Designing a minibinder against nitrous oxide reductase

The target was bacterial nitrous oxide reductase, represented by this sequence: MVRKARCARMKIYGWILLGWLGVLAFSGCGASENLPRIRYGEDACANCRMIINEPQFGCAIETPDGEFRKYDDFNCMFLDVEREKLTPKRYFVPNYHKPDEWLDGTQAFYVRADDLQTPMGSRVLAVPSREAAEQEAQRLKGKVLTFDEVRRELLGK

The starting binder was: EVEKIIKKMEKEGIKVEKVKDGNMTYYSVEFEVKGKEYEYKAKDNEHALEQLRGIFKKFKRLQQ

Predicted starting complex, target first:
Amino acid sequence: MVRKARCARMKIYGWILLGWLGVLAFSGCGASENLPRIRYGEDACANCRMIINEPQFGCAIETPDGEFRKYDDFNCMFLDVEREKLTPKRYFVPNYHKPDEWLDGTQAFYVRADDLQTPMGSRVLAVPSREAAEQEAQRLKGKVLTFDEVRRELLGK
Amino acid sequence: EVEKIIKKMEKEGIKVEKVKDGNMTYYSVEFEVKGKEYEYKAKDNEHALEQLRGIFKKFKRLQQ
């Protein structure tokens, strides 16, 4: 009789301790990341020095030292990165349909269209999905591009 | 109104120049605060006054 009670109690305590340590280890992840904030009408493009006025095209990068560089158009962003030999930690591009929302630039989809007017003439917009990009490309008679494709086009490569 | 803000900026030592670069006209605004140089460009459009006021606000904040 005594041996059964001892074994059951030891198993219970052992499982509780391991389970609680495992839960604590998982709960430390996913802290909110530091995000760029563009003050429209005040902040200047890091490439061309124009005041950034149009949220649908305002983009940014994070440099390895944790600073942000902000741009008024996608071509300014890629030109600055190339010319200044930057190594962006993150790319931030606006969701065209919800421009207060940041997208990861490397995961976003892009549409380039001749009739799309943009602040510095990239003629590019960004959206969160291929489906959204295909809809905009049809509407604008443009083409869908990935991050690497749009970068190559805007750099003339 | 644009002339008025430009005069205020120039009184504070801010350099303002209207520039024509191809088909684009803009105000080039340059100043120095605490040994650091700043440059801003504001398109010469319907928002020029608002942009110039924003640049001047930035200048005042940097002086503090």

All structures and outcomes described here were predicted by a model, and none was measured in an experiment.

Round 1. The first edit was Lys41→Gln, on the binder's third strand. The model could not place the starting design reliably on the target, so the lysine had no known partners. The variant came out behind in the prediction. It had no reliable placement either, and the starting design remained the incumbent, the best so far.

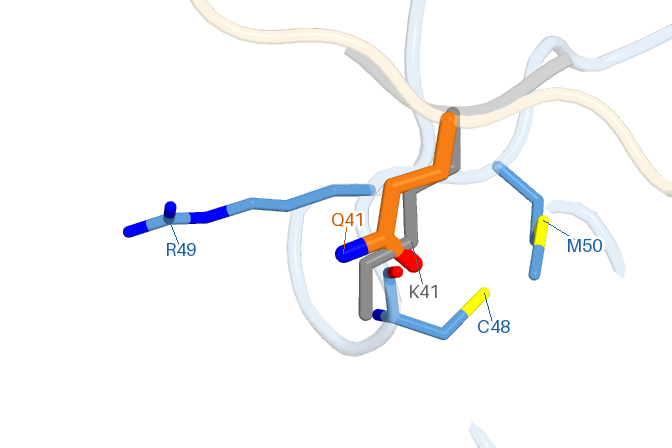
Binder edit Lys41→Gln, with the old side chain gray, the new one orange, and target Cys48, Arg49 and Met50 blue. These views use one predicted model apiece and draw its polar contacts as dashes; a bond that most other predictions lack is treated as absent in the text.

Round 2. Tyr26→Gln replaced an aromatic residue on the binder's second strand, again with no contacts to go on. By the model, this design was less likely to bind. Its position stayed uncertain, leaving the loss unexplained.

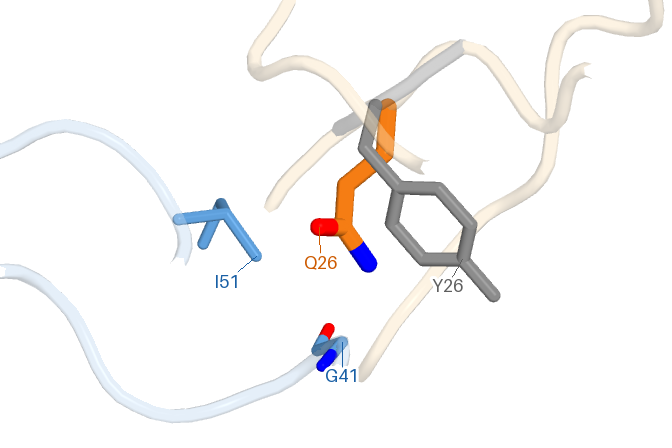
Tyr26→Gln with target Gly41 and Ile51, the old binder laid onto the new pose.

Round 3. Lys41→Arg kept the positive charge at a binder position whose partners were unknown. The prediction was essentially unchanged. No definite binding mode emerged, and the edit was not kept.

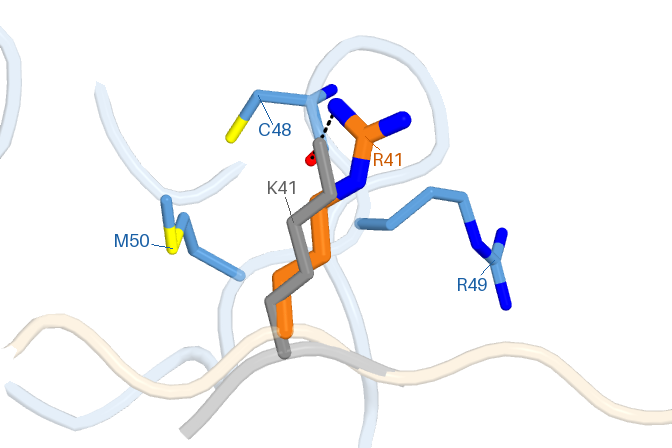
Lys41→Arg with target Cys48, Arg49 and Met50.

Round 4. Lys58→Tyr put a ring on the binder's second helix, where the lysine had no established contacts. The modelled interaction got weaker. The complex was too uncertain to suggest why.

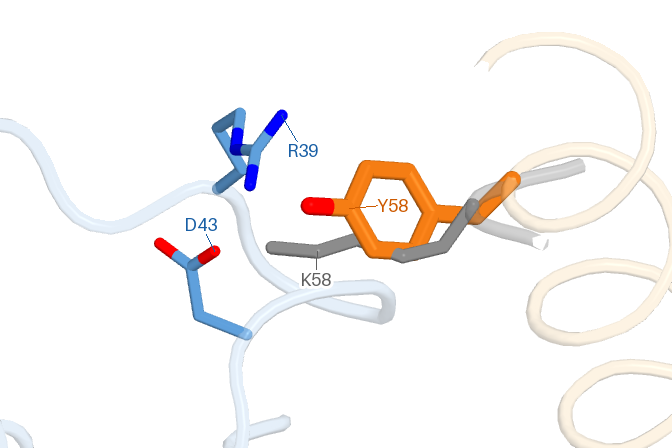
Lys58→Tyr with target Arg39 and Asp43.

Round 5. Lys41→Glu reversed the charge of the binder's strand lysine, still without an assigned partner. This variant fell behind the incumbent in the prediction. With no settled placement, the loss could not be traced to any particular charge repulsion.

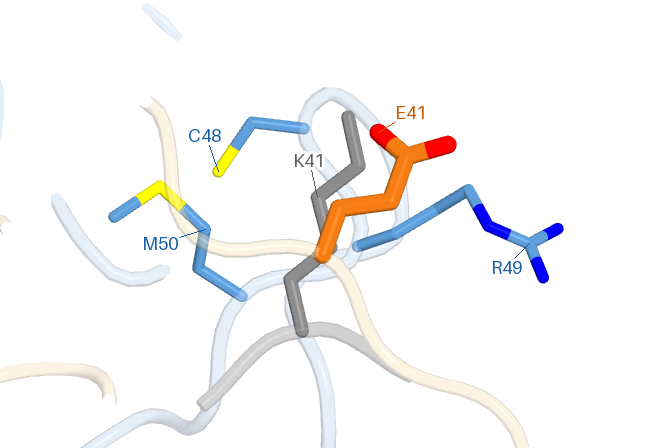
Lys41→Glu with target Cys48, Arg49 and Met50.

Round 6. Glu39→Met exchanged an acid with no known contacts, on the binder's third strand, for a hydrophobic side chain. The model found it about as likely to bind as the incumbent. Docking remained unresolved, and the glutamate stayed.

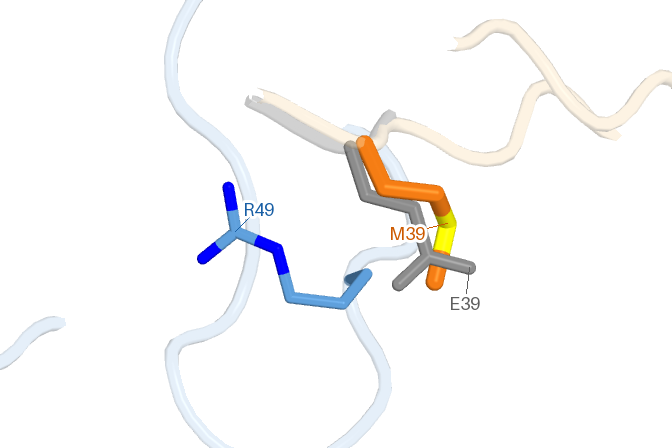
Glu39→Met with target Arg49.

Round 7. Gly54→Asn added a side chain to the binder's second helix, where the glycine had no established contacts. The modelled interaction got far stronger, and this design became the incumbent. The binder now had a defined position, with its Asn54 hydrogen-bonded to the backbone of target Gly41 and resting against target Glu42. Loops often leave backbone groups exposed, and the amide probably anchored the helix to this one in a way glycine could not.

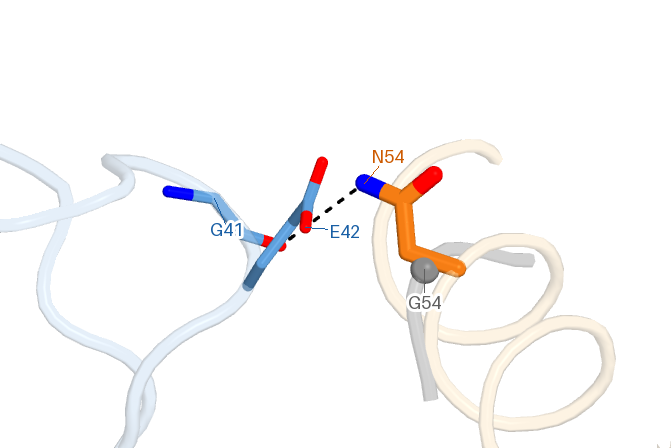
Gly54→Asn with target Gly41 and Glu42.

Round 8. Ala42→Leu enlarged a residue on the binder's third strand that only grazed target Met50 and Ile51. The design came out behind the new incumbent in the prediction. Leucine made no better contact, while binder Met24 and Tyr26 lost their packing against target Met50. The added bulk may have displaced the neighboring strand.

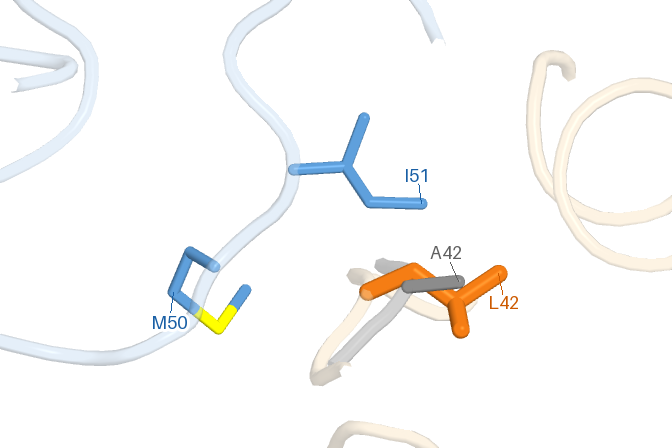
Ala42→Leu with target Met50 and Ile51.

Round 9. Glu39→Asp shortened a binder residue that lay against target Arg49 and hydrogen-bonded to it through its own backbone. Binding became far less likely, by the model. Aspartate kept these contacts, but binder Asn54 no longer rested on target Glu42. A small shift of the binder may have contributed, though the contacts hardly explained so large a loss.

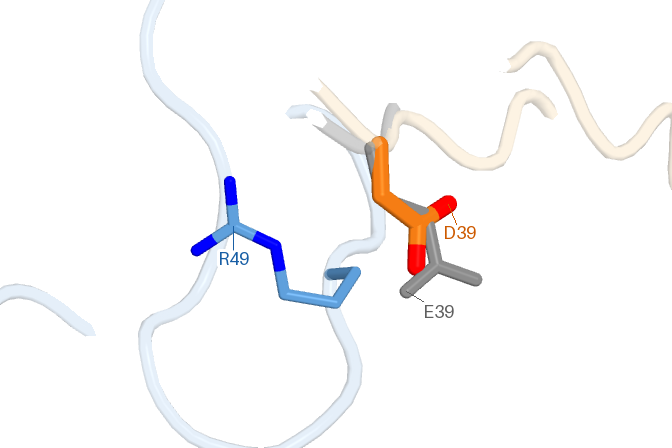
Glu39→Asp with target Arg49.

Round 10. Glu39→Tyr placed an aromatic ring at the same binder position, where glutamate met target Arg49. The modelled interaction weakened sharply. The Arg49 contacts persisted, and binder Lys41 gained a hydrogen bond to the backbone of target Cys48. Taken with the aspartate result, this suggested that both the reach and the charge of glutamate mattered in this pose.

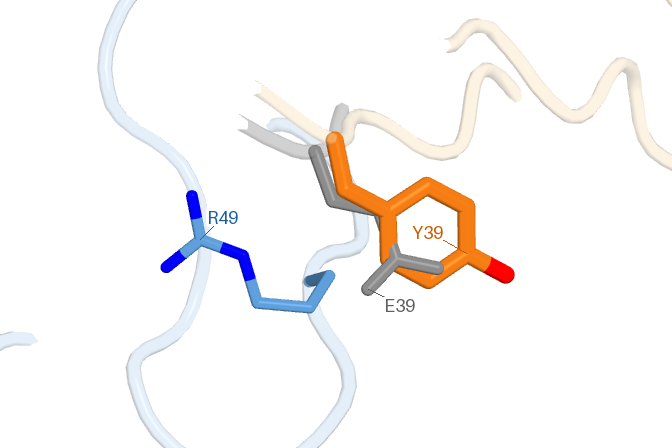
Glu39→Tyr with target Arg49.

Round 11. Lys41→Arg was tried again, now on the binder carrying Asn54. Here the lysine made backbone-to-backbone hydrogen bonds with target Arg49 and Ile51 and lay against target Arg49 and Met50. The variant came out far behind in the prediction. Arginine kept all this and bonded to the backbone of target Cys48, while binder Arg61 gained a salt bridge to target Glu42. These gains left the loss unexplained, but an edit that was neutral in round 3 had proved costly in another background.

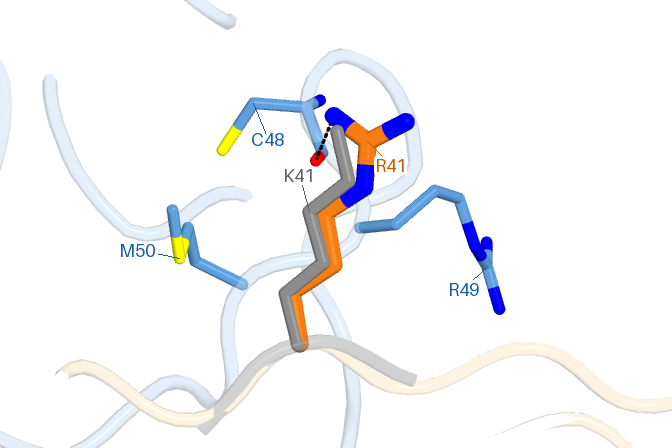
Lys41→Arg with target Cys48, Arg49 and Met50.

Round 12. Ile55→Met changed a residue on the binder's second helix that sat against target Ile51. By the model, the result was much less likely to bind. Methionine still touched Ile51 and also reached target Glu42. Its flexible chain may have made a looser hydrophobic fit than the branched, more rigid isoleucine.

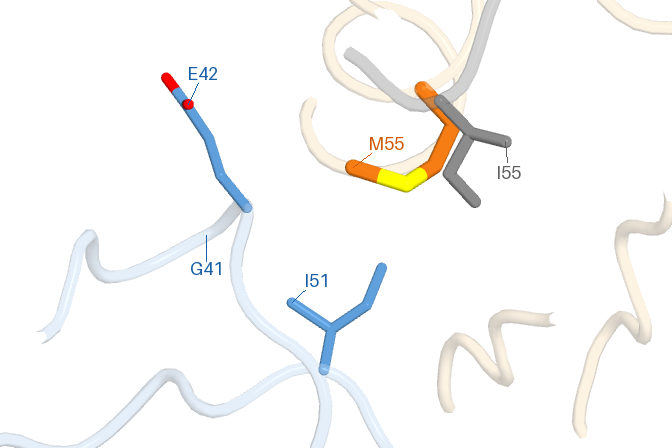
Ile55→Met with target Gly41, Glu42 and Ile51.

Round 13. Gln51→Asn shortened an amide on the same binder helix, one that leaned on target Ile51 and hydrogen-bonded to target Asn53. This design came out ahead in the prediction and became the incumbent. Asparagine preserved those contacts. Binder Lys43 now packed against target Pro119 and binder His47 against target Asn53, although binder Glu39 lost its packing with target Arg49. The shorter side chain plausibly let this part of the binder settle closer.

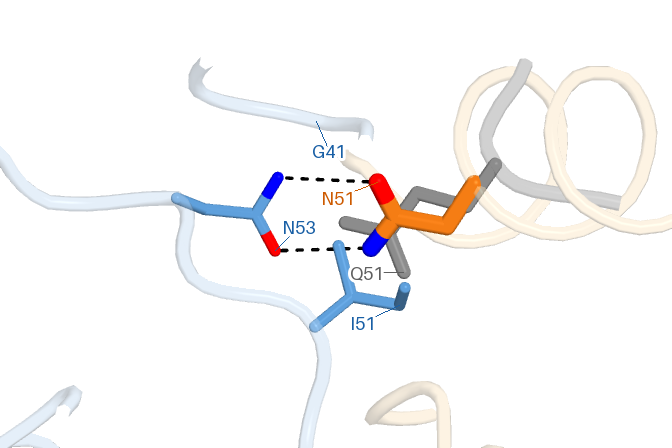
Gln51→Asn with target Gly41, Ile51 and Asn53.

Round 14. Lys41→Gln removed the charge from the binder residue that paired with the backbone of target Arg49 and Ile51 and lay along Arg49 and Met50. The modelled interaction got much weaker. Glutamine made the same contacts, so they offered no explanation, although lysine's charge or length may have mattered.

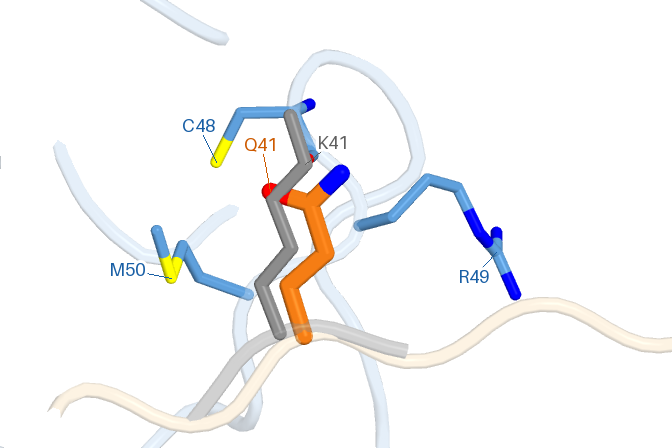
Lys41→Gln with target Cys48, Arg49 and Met50.

Round 15. Asn51→Lys put a long, charged side chain where the binder's asparagine met target Ile51 and Asn53. The model judged binding far less likely and could no longer place the binder reliably. Lysine was probably too long for the site, and its charge would be costly to bury beside an isoleucine.

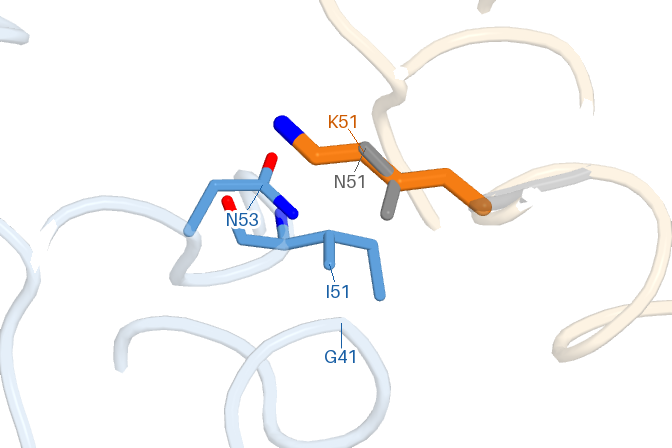
Asn51→Lys with target Gly41, Ile51 and Asn53, the variant laid onto the earlier design's pose.

Round 16. Asn51→Ser swapped the same binder amide, with its contacts to target Ile51 and Asn53, for a small hydroxyl side chain. In the prediction it finished far behind. Serine retained the packing and the hydrogen bond, so the contacts alone did not show why. Perhaps asparagine filled a space for which serine was too small and glutamine somewhat large.

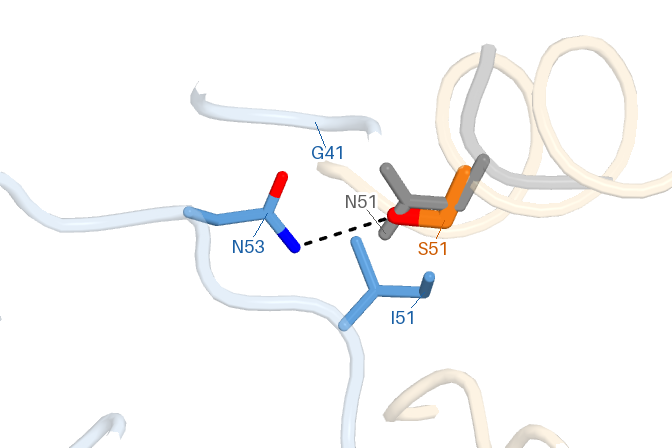
Asn51→Ser with target Gly41, Ile51 and Asn53.

Round 17. Asn54→Leu replaced the binder amide that bonded to target Gly41 and touched target Glu42 with a hydrocarbon of similar size. The modelled interaction became far weaker, and the binder lost its defined position. Leucine's side chain cannot form hydrogen bonds, which supported the idea of a polar anchor here.

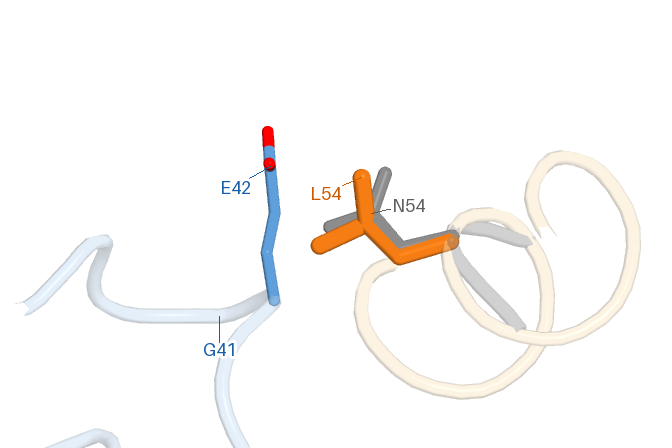
Asn54→Leu with target Gly41 and Glu42, the variant laid onto the earlier design's pose.

Round 18. Met24→Lys introduced a charge on the binder's second strand, where methionine nestled against target Met50 and Met120. This design was much less likely to bind, by the model. Lysine found no lasting partner, and binder Lys43 lost its packing against target Pro119, although binder Glu39 regained its packing with target Arg49. The target's methionines apparently needed a nonpolar neighbor.

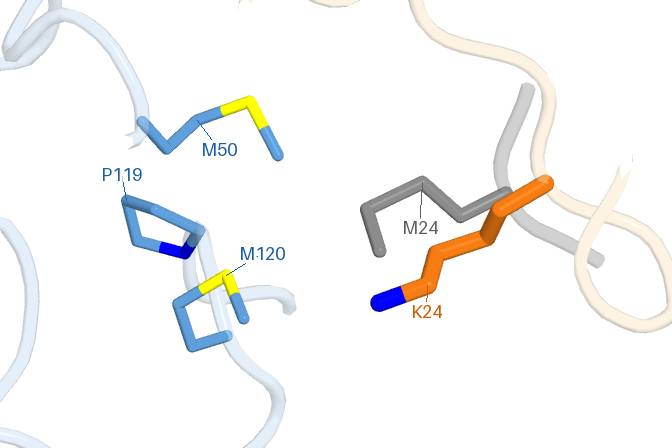
Met24→Lys with target Met50, Pro119 and Met120.

Round 19. Asn54→His put a polar ring where the binder's asparagine engaged target Gly41 and Glu42. The variant came out behind in the prediction. Histidine kept the hydrogen bond to the Gly41 backbone and packed against both residues. That bond may explain why it cost less than leucine, while the bulkier ring probably fitted less well than the amide.

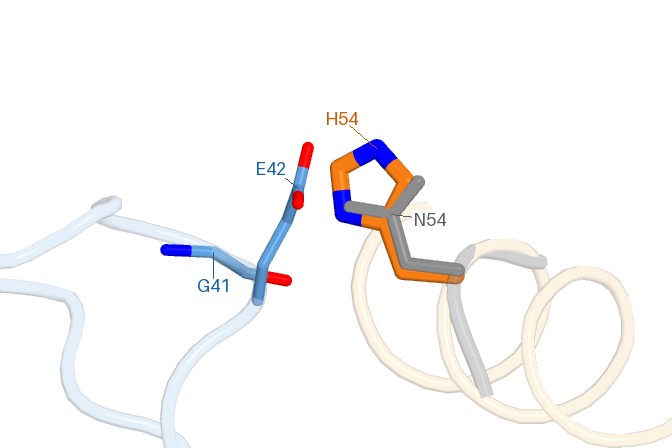
Asn54→His with target Gly41 and Glu42.

The best design was the incumbent from round 13, carrying Gln51→Asn/Gly54→Asn. It came out far ahead of the start in the prediction, with a confidently modelled interface.

Its sequence was: EVEKIIKKMEKEGIKVEKVKDGNMTYYSVEFEVKGKEYEYKAKDNEHALENLRNIFKKFKRLQQ

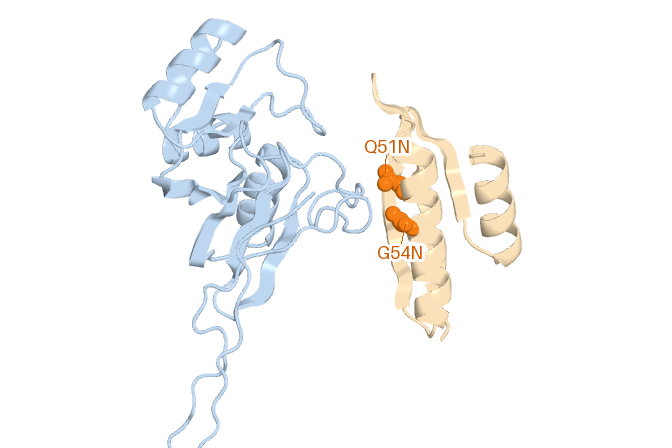
The final complex, with the target pale blue, the binder pale orange, and the side chains that differ from the start as orange spheres.

The predictions favored a binder that met this target's loops with compact amides on a helix. Binder position 54 did best with asparagine, bonded to the backbone of target Gly41, while histidine was worse and glycine and leucine far worse. Position 51 also preferred asparagine, against target Ile51 and Asn53, over longer or smaller side chains. Nearby, the binder's branched Ile55 suited target Ile51, and its His47, never edited, rested on target Asn53.

The strands carried the rest of the modelled interface. Binder Lys41 paired with the backbone of target Arg49 and Ile51, and binder Glu39 bonded through its backbone to Arg49. Once the pose was defined, even conservative replacements at either position fared badly. Binder position 24 favored nonpolar methionine against target Met50 and Met120. Binder Tyr26 also touched target Met50, binder Tyr40 met target Ala44, and binder Lys43 engaged target Met50 and Pro119, though none of these was varied in that pose. The predictions argued against lysine at binder positions 24 and 51, extra bulk at 42 and a flexible chain at 55, and against assuming that added contacts make a better design.